# Mutating a minibinder against a Terriglobia OB-fold protein

The surface this binder covers is made mostly of β-strands, with loop residues alongside, and it mixes hydrophobic side chains with charged and polar ones. It belongs to an OB-fold nucleic acid binding domain-containing protein from Terriglobia. The binder has 81 residues and meets it with helices 3 and 4.

Target sequence: MRLKLRGVFALGIGLVGSAAVAWAHHSFAAEYDSNQLITLKGVITKVEWTNPHIYFYIDVKDSGGNTTNWSLEGYPPNTLKRTGFAREALKIGDLITVTAYKSKDGSNTGAGREVTFPDGSKKFAGPTGR

Starting binder: SERAVDRFLRDLRRRLRRRASAEAIARLVKRYARRQGFSPQQLEGLLMRVAFIRQVFERQGPRSPMYRAVLAALRRWALAQ

Computed backbone of the complex, before any changes:
């Protein structure tokens, strides 16, 4: 009886842990398409340097001269600071290049991956290899 | 040099206030780029920045914080070239 209870408890813990990991992975995949890495070039119009994720906004011009505003999600502030990506690196008015995973919902939103700054330097704004 | 950048920015602001054509502004930009010895990539980067500045001026006017921000960004970039 004791051994059967231990086996059930261990299975319950394992199932809960596996479900939590799967749920967390599906939450990211529900918002962004990891197979659609796009490159955006635009002027920073707004920066939200807050938890749990930063957001920065860029105006992107197409070949026809039309402008769309993109919302880009990044890592939490403290994660970025740890890698030398300071808030001041994202200056309103700067022209930057950003690689991003496109949102699935057709909106102009993405998960920011890498930012190329006006001086040509590069920093990761979000996860790589996705 | 700083003097050349500041003269260019003054000339650009003047043309925007006078509603100069895109062609007239492009001529100003190309002349400045030639005098600075800009590569084709630097000229493209300058033209793109000026296109954004012109759009912000048209949409928000010369007193907007965004217009000041894109001008300051151009100044920082040009001084680094």
């Amino acid at each position: 009886m004791r051994l059967k209870l231990r086996g059930v408890f261990a299975l319950g813990i394992g199932l809960v842990g596996s479900a939590a990991v799967a749920w967390a992975h599906h939450s990211f995949a529900a918002e962004y398409d990891s197979n659609q890495l796009i490159t955006l070039k635009g002027v920073i119009t707004k920066v939200e340097w807050t938890n749990p994720h930063i957001y920065f906004y860029i105006d992107v011009k197409d070949s026809g001269g039309n402008t769309t505003n993109w919302s880009l999600e990044g890592y939490p502030p403290n994660t970025l600071k740890r890698t030398g990506f300071a808030r001041e690196a994202l200056k309103i008015g700067d022209l930057i290049t950003v690689t991003a995973y496109k949102s699935k919902d057709g909106s102009n939103t993405g998960a920011g991956r890498e930012v190329t700054f006006p001086d040509g330097s590069k920093k990761f704004a979000g996860p790589t290899g996705r | 040099s700083e003097r050349a950048v500041d003269r260019f920015l003054r000339d650009l602001r003047r043309r925007l206030r006078r509603r100069a054509s895109a062609e007239a502004i492009a001529r100003l930009v190309k002349r400045y780029a030639r005098r600075q010895g800009f590569s084709p990539q630097q000229l493209e980067g300058l033209l793109m920045r000026v296109a954004f500045i012109r759009q912000v001026f048209e949409r928000q006017g010369p007193r907007s914080p965004m217009y000041r921000a894109v001008l300051a960004a151009l100044r920082r970039w040009a001084l680094a070239q």

All structures and outcomes here are computed, not measured. Each candidate carries one mutation and is compared with the running best, which at first is the starting binder.

## M48->R

Binder M48, in helix 3, lies against the target's K41 and L95. What happens when it becomes arginine?

The mutation is expected to reduce affinity sharply. No reliable placement emerges for the binder. Arginine probably suits neither neighbour, since it brings positive charge close to K41 and offers L95 a less hydrophobic partner.

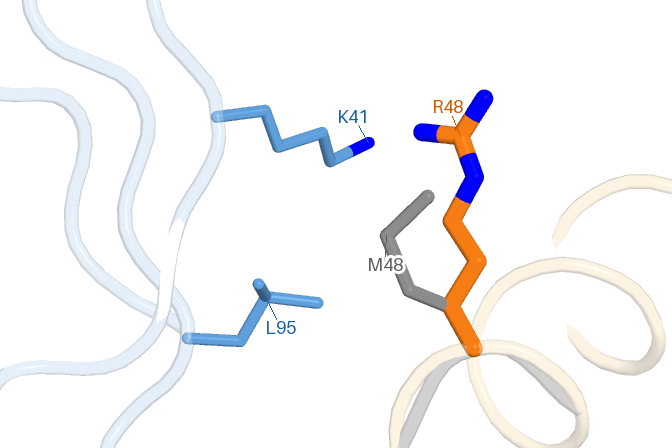
M48->R laid onto the earlier pose near target K41 and L95, with the old side chain gray, the new one orange and target residues blue. Dashes in these pictures mark polar contacts in a single prediction; some don't hold up in repeat predictions, and the text doesn't count them.

## R76->Y

In helix 4, binder R76 forms a salt bridge with target D94. How does tyrosine fare there?

This candidate scores far below the running best, and its docking is uncertain. Tyrosine can donate a hydrogen bond but has no positive charge, so losing the pairing with D94 is the likely cause.

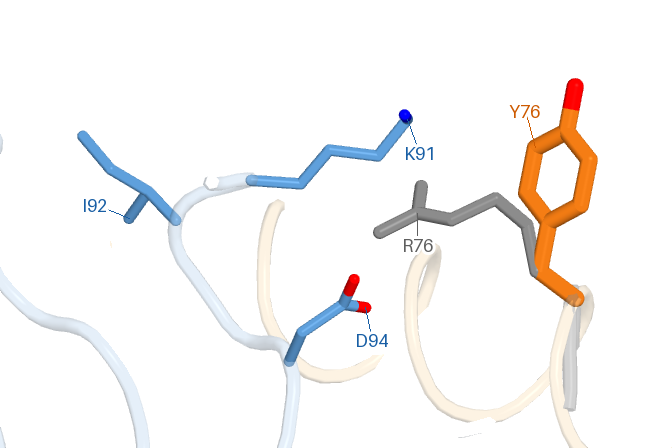
R76->Y overlaid on the earlier pose, with target K91, I92 and D94.

## A69->R

The methyl group of binder A69, in helix 4, rests on the target's loop residue I92. What does arginine do in its place?

It is predicted to diminish binding greatly. The complex cannot be modelled with confidence. Where an alanine reaches the target, the helix lies close, and a long charged side chain may have no room.

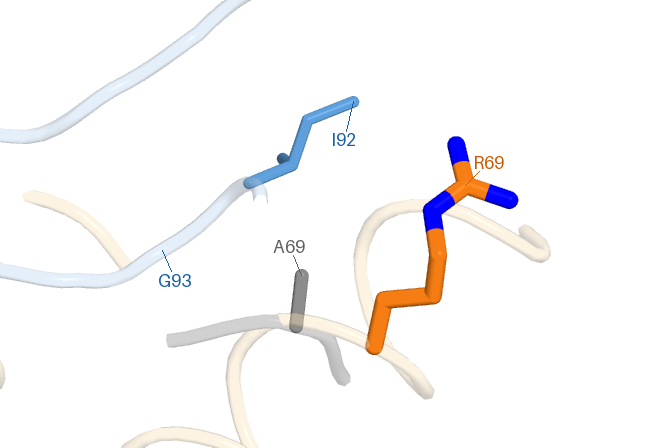
A69->R beside target I92 and G93.

## F52->A

Binder F52 extends from helix 3 across target V43, D59, K61 and L95. What follows from trimming it to alanine?

The result is expected to be a much weaker binder, with no dependable bound arrangement. A methyl group cannot span these strands as the ring does, so the mutation probably hollows out the middle of the interface.

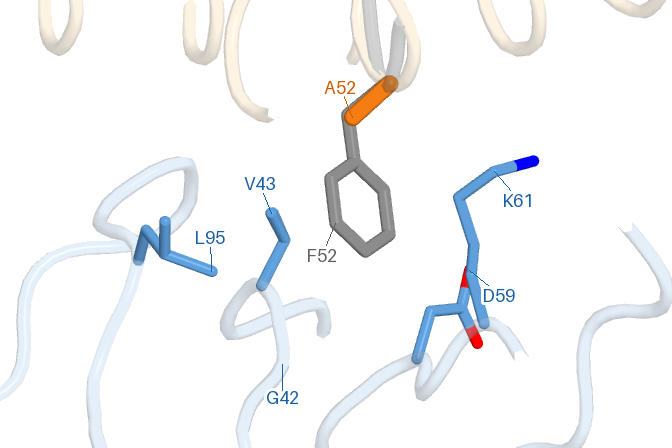
F52->A set on the earlier pose, among target G42, V43, D59, K61 and L95.

## R59->K

Binder R59, in helix 3, only grazes target T67. Does a swap to lysine matter?

Predicted affinity is essentially unchanged, and the running best keeps its arginine. Lysine makes no lasting contact with the target. The brush with T67 apparently contributes little, and the position stays positive and flexible.

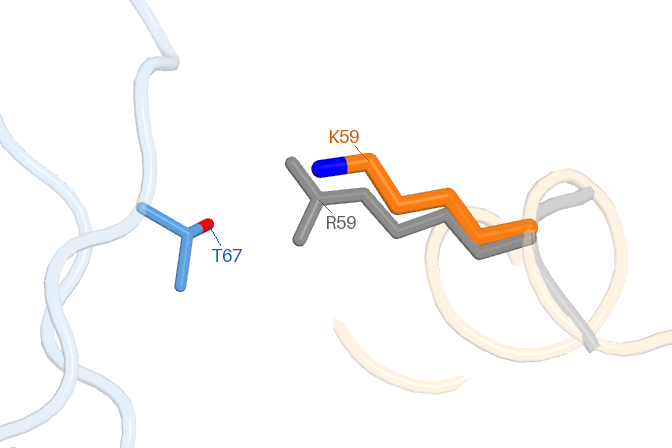
R59->K near target T67.

## F52->H

How does histidine compare with binder F52, whose ring covers target V43, D59, K61 and L95?

The candidate scores far below the running best. Its position on the target is unresolved. Histidine keeps a flat ring, but a smaller and more polar one. Together with the alanine result, this suggests that the site needs a broad hydrophobic face.

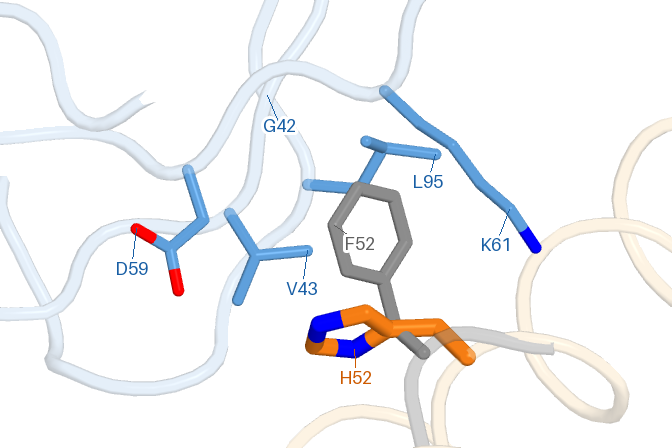
F52->H with target G42, V43, D59, K61 and L95.

## M66->R

Binder M66, in helix 4, nestles against target T45 and I92. What is the effect of arginine here?

A large drop in affinity is expected, and the prediction settles on no trustworthy complex. Arginine is flexible like methionine, but its charged tip is costly to shield from water and probably a poor match for I92.

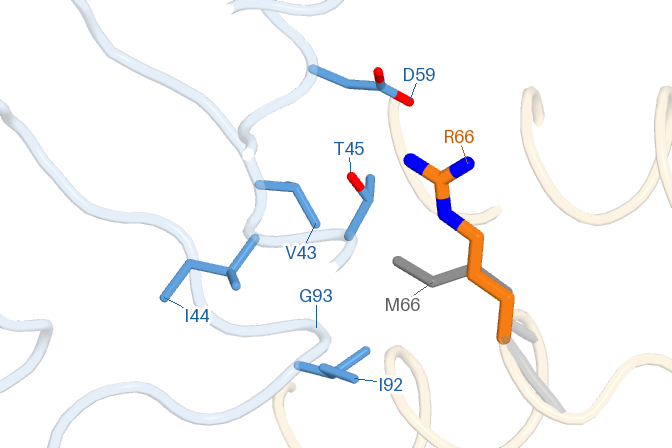
M66->R superimposed on the earlier pose, with target V43, I44, T45, D59, I92 and G93.

## A51->G

Binder A51, in helix 3, makes only glancing contact with target K61. What if glycine removes its methyl group?

The mutation is predicted to diminish binding markedly. The backbone at G51 now forms a hydrogen bond to K61, while binder Q55 loses its own bond to that lysine. This may be a poor exchange, and glycine also tends to loosen a helix.

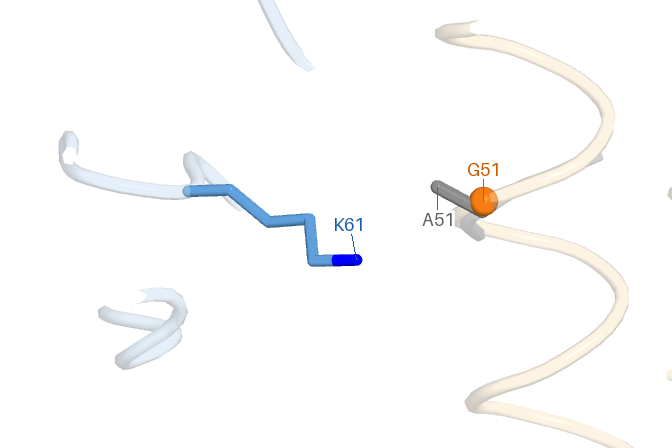
A51->G next to target K61.

## R49->I

Binder R49, in helix 3, leans on target L95. How does the hydrophobic isoleucine perform there?

This candidate is expected to be a far weaker binder. I49 still meets L95, but the binder sits differently. Its M48 moves from target K41 to K61, and its F52 leaves D59 and K61 while gaining T45 and I92. The short, branched side chain may be unable to support the original seating.

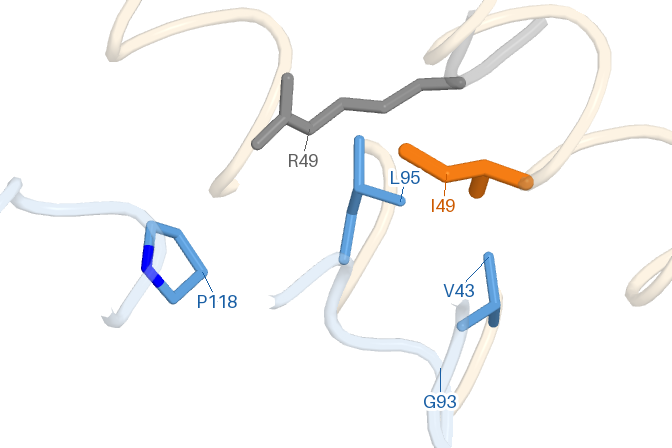
R49->I with target V43, G93, L95 and P118.

## M66->Q

What happens when binder M66, which touches target T45 and I92, gives way to a glutamine of similar length?

It scores well below the running best, by a large margin, and the binding geometry is left in doubt. Glutamine is uncharged, so charge alone is unlikely to explain the arginine result. Both probably deprive I92 of a nonpolar partner.

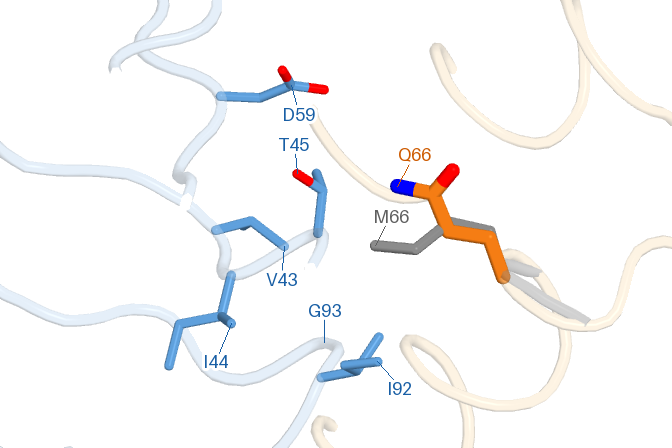
M66->Q placed on the earlier pose, near target V43, I44, T45, D59, I92 and G93.

## A69->P

Binder A69 sits against target I92. What does the compact, nonpolar proline do at this point in helix 4?

Proline is expected to reduce affinity severely, and no convincing complex is found. It lacks the backbone NH that a helix uses for hydrogen bonding. By a different route from arginine, it probably spoils the same close fit to I92.

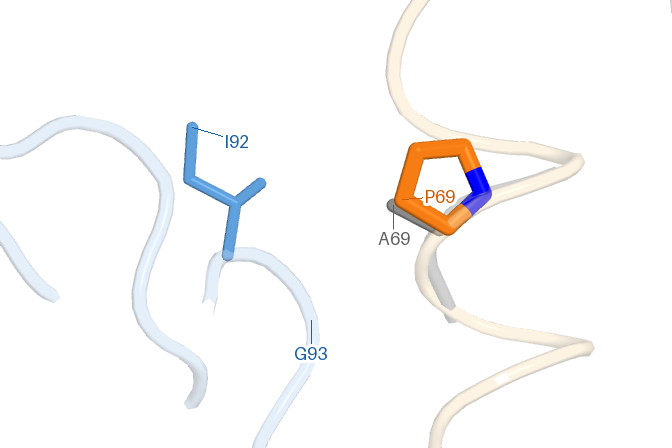
A69->P overlaid on the earlier pose, beside target I92 and G93.

## R76->T

How does a small polar threonine compare with binder R76, the salt-bridge partner of target D94?

The prediction is for much diminished binding, with the binder's location unclear. Threonine is short and neutral. A large and a small hydroxyl-bearing residue thus give the same outcome, which points to the missing charge opposite D94.

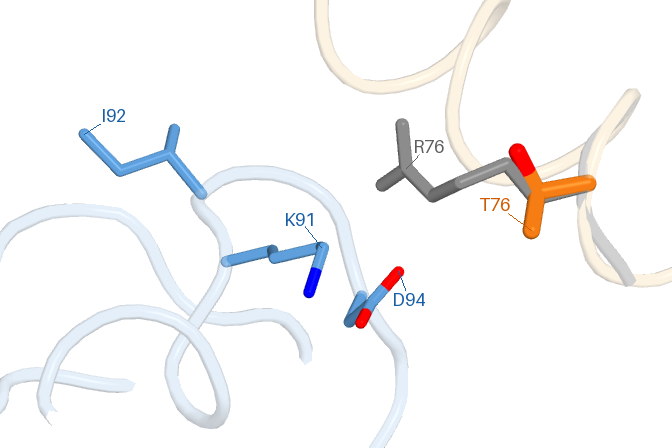
R76->T laid onto the earlier pose, with target K91, I92 and D94.

## M66->Y

What changes if an aromatic tyrosine replaces binder M66 against target T45 and I92?

The candidate scores below the running best, though less drastically than with arginine or glutamine. Y66 keeps T45, reaches V43 and forms a hydrogen bond to target D59, while binder R76 picks up target K91. However, position 66 no longer touches I92. The ring seems to replace methionine's nonpolar fit only in part, despite the added contacts.

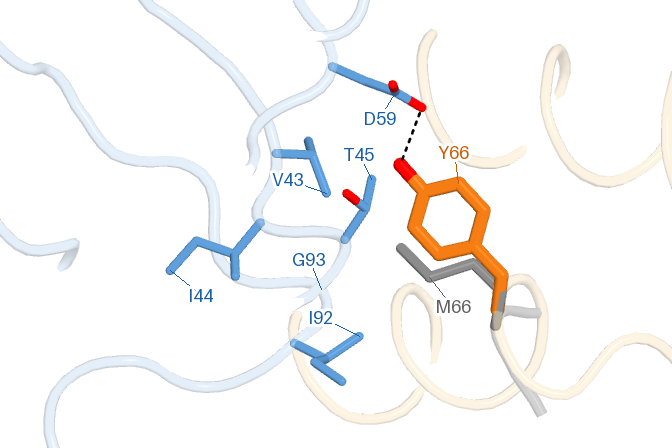
M66->Y among target V43, I44, T45, D59, I92 and G93.

## R59->W

Binder R59 has just a faint contact with target T67. What does tryptophan bring to this position?

It is expected to make a much weaker binder, one that cannot be placed with any certainty. So slight an original contact does not explain this. Since lysine is tolerated, a flexible or positive side chain may matter, or the bulky ring may get in the way.

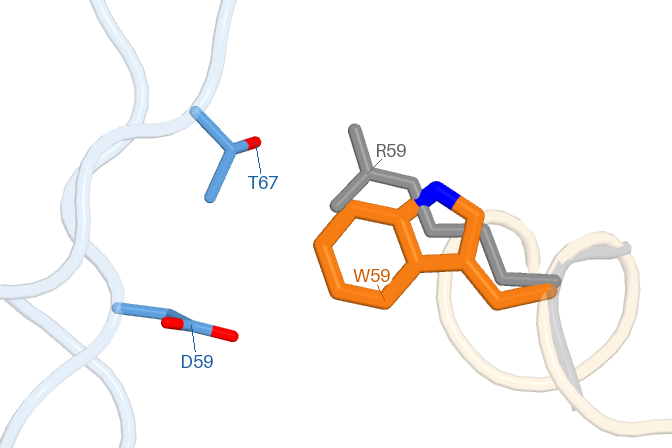
R59->W set on the earlier pose, near target D59 and T67.

## R49->F

Binder R49 lies alongside target L95. How does a phenylalanine ring do beside that leucine?

The mutation is predicted to diminish binding steeply and yields no credible docked structure. As with isoleucine, a more hydrophobic residue does not help. Arginine may fit because its flexible stem can touch L95 while its charged end stays in water.

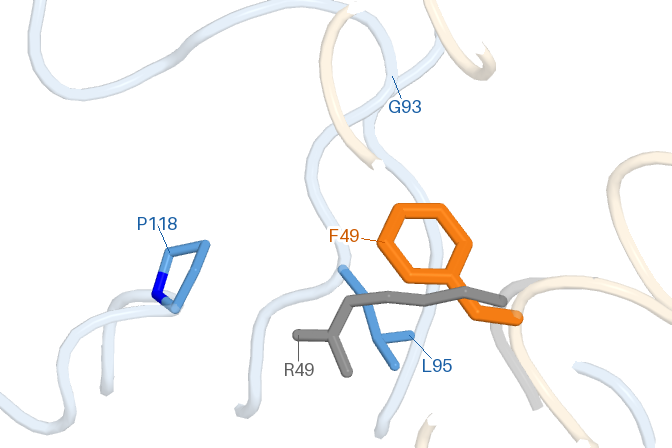
R49->F superimposed on the earlier pose, with target G93, L95 and P118.

## Q55->N

From helix 3, binder Q55 forms hydrogen bonds to target K61 and T67. What comes of asparagine, the same amide on a shorter stem?

This candidate scores far below the running best, which is still the starting binder. N55 keeps the bond to T67 but loses the one to K61, probably for lack of reach. That same link also disappears with A51->G.

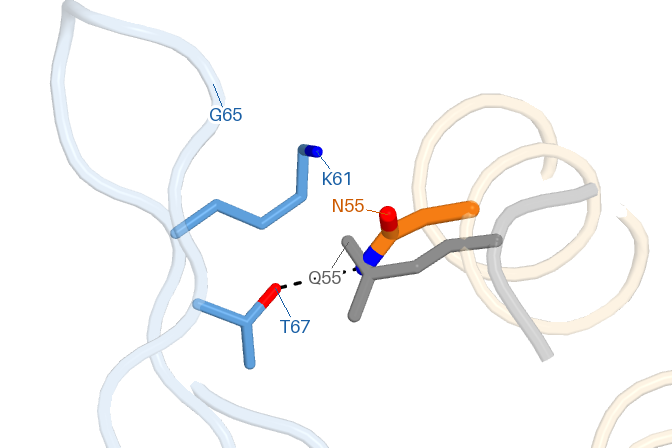
Q55->N with target K61, G65 and T67.

## V70->L

Binder V70, in helix 4, only skims target V43 and G93. What difference does leucine make?

Leucine is expected to enhance affinity, and the candidate becomes the running best. L70 settles against both V43 and G93, and binder R76 gains a contact with target K91. The longer side chain probably fills space left open beside the glycine. Leucine also favors helices more than valine does.

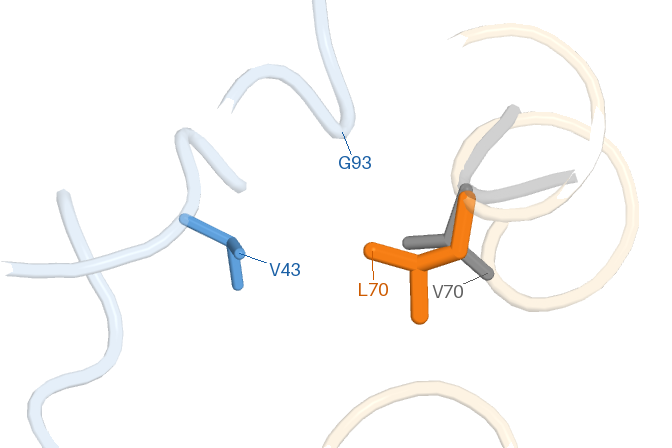
V70->L beside target V43 and G93.

## Q55->E

With L70 in place, what happens when binder Q55, hydrogen-bonded to target K61 and T67, becomes glutamate?

The mutation is predicted to boost binding and is carried forward. E55 keeps the hydrogen bond to T67 and forms a salt bridge with K61. It likely gains by preserving the reach that asparagine lacks while adding a charge opposite to the lysine's.

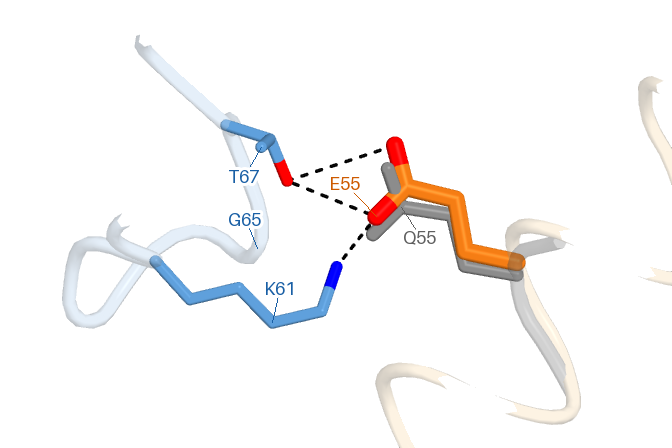
Q55->E with target K61, G65 and T67.

## The resulting design: V70->L/Q55->E

The best design overall carries V70->L/Q55->E. It is expected to be a stronger binder than the starting design, and its interface is modelled with confidence.

Final binder: SERAVDRFLRDLRRRLRRRASAEAIARLVKRYARRQGFSPQQLEGLLMRVAFIREVFERQGPRSPMYRALLAALRRWALAQ

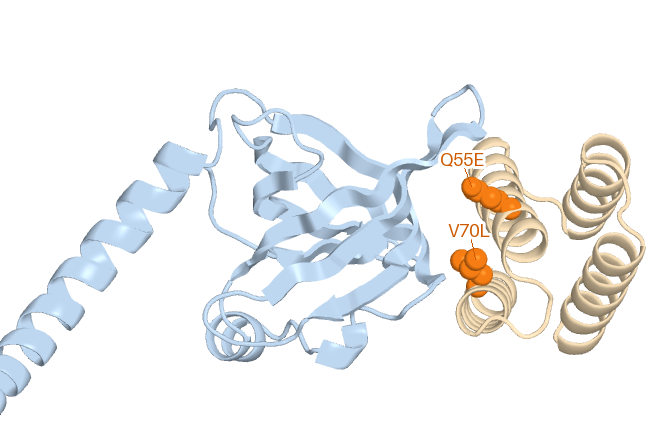
The whole final complex, with the target pale blue, the binder pale orange and the side chains changed by V70->L/Q55->E as orange spheres.

## What does this target want from a binder?

The predictions favor a closely fitted hydrophobic centre. On helix 3, that means phenylalanine at binder position 52, over target V43, D59 and K61, and methionine at 48, against K41 and L95. On helix 4, it means methionine at 66 against T45 and I92, a small alanine at 69 against I92, and leucine at 70 over V43 and G93. Binder A73 also meets target G93 and D94, though no candidate tests it.

Around that centre, the predictions favor opposite charges on side chains long enough to meet: binder E55 with target K61, and binder R76 with target D94. They also favor keeping arginine at binder position 49 and alanine at 51, while 59 accepts arginine or lysine.

They disfavor charged or polar replacements in the hydrophobic centre, a smaller residue at 52 or 55, a neutral one at 76, and glycine at 51 or proline at 69. Added hydrophobicity is predicted to help at 70, where there seems to be a gap to fill, but to hurt at 49 and 59.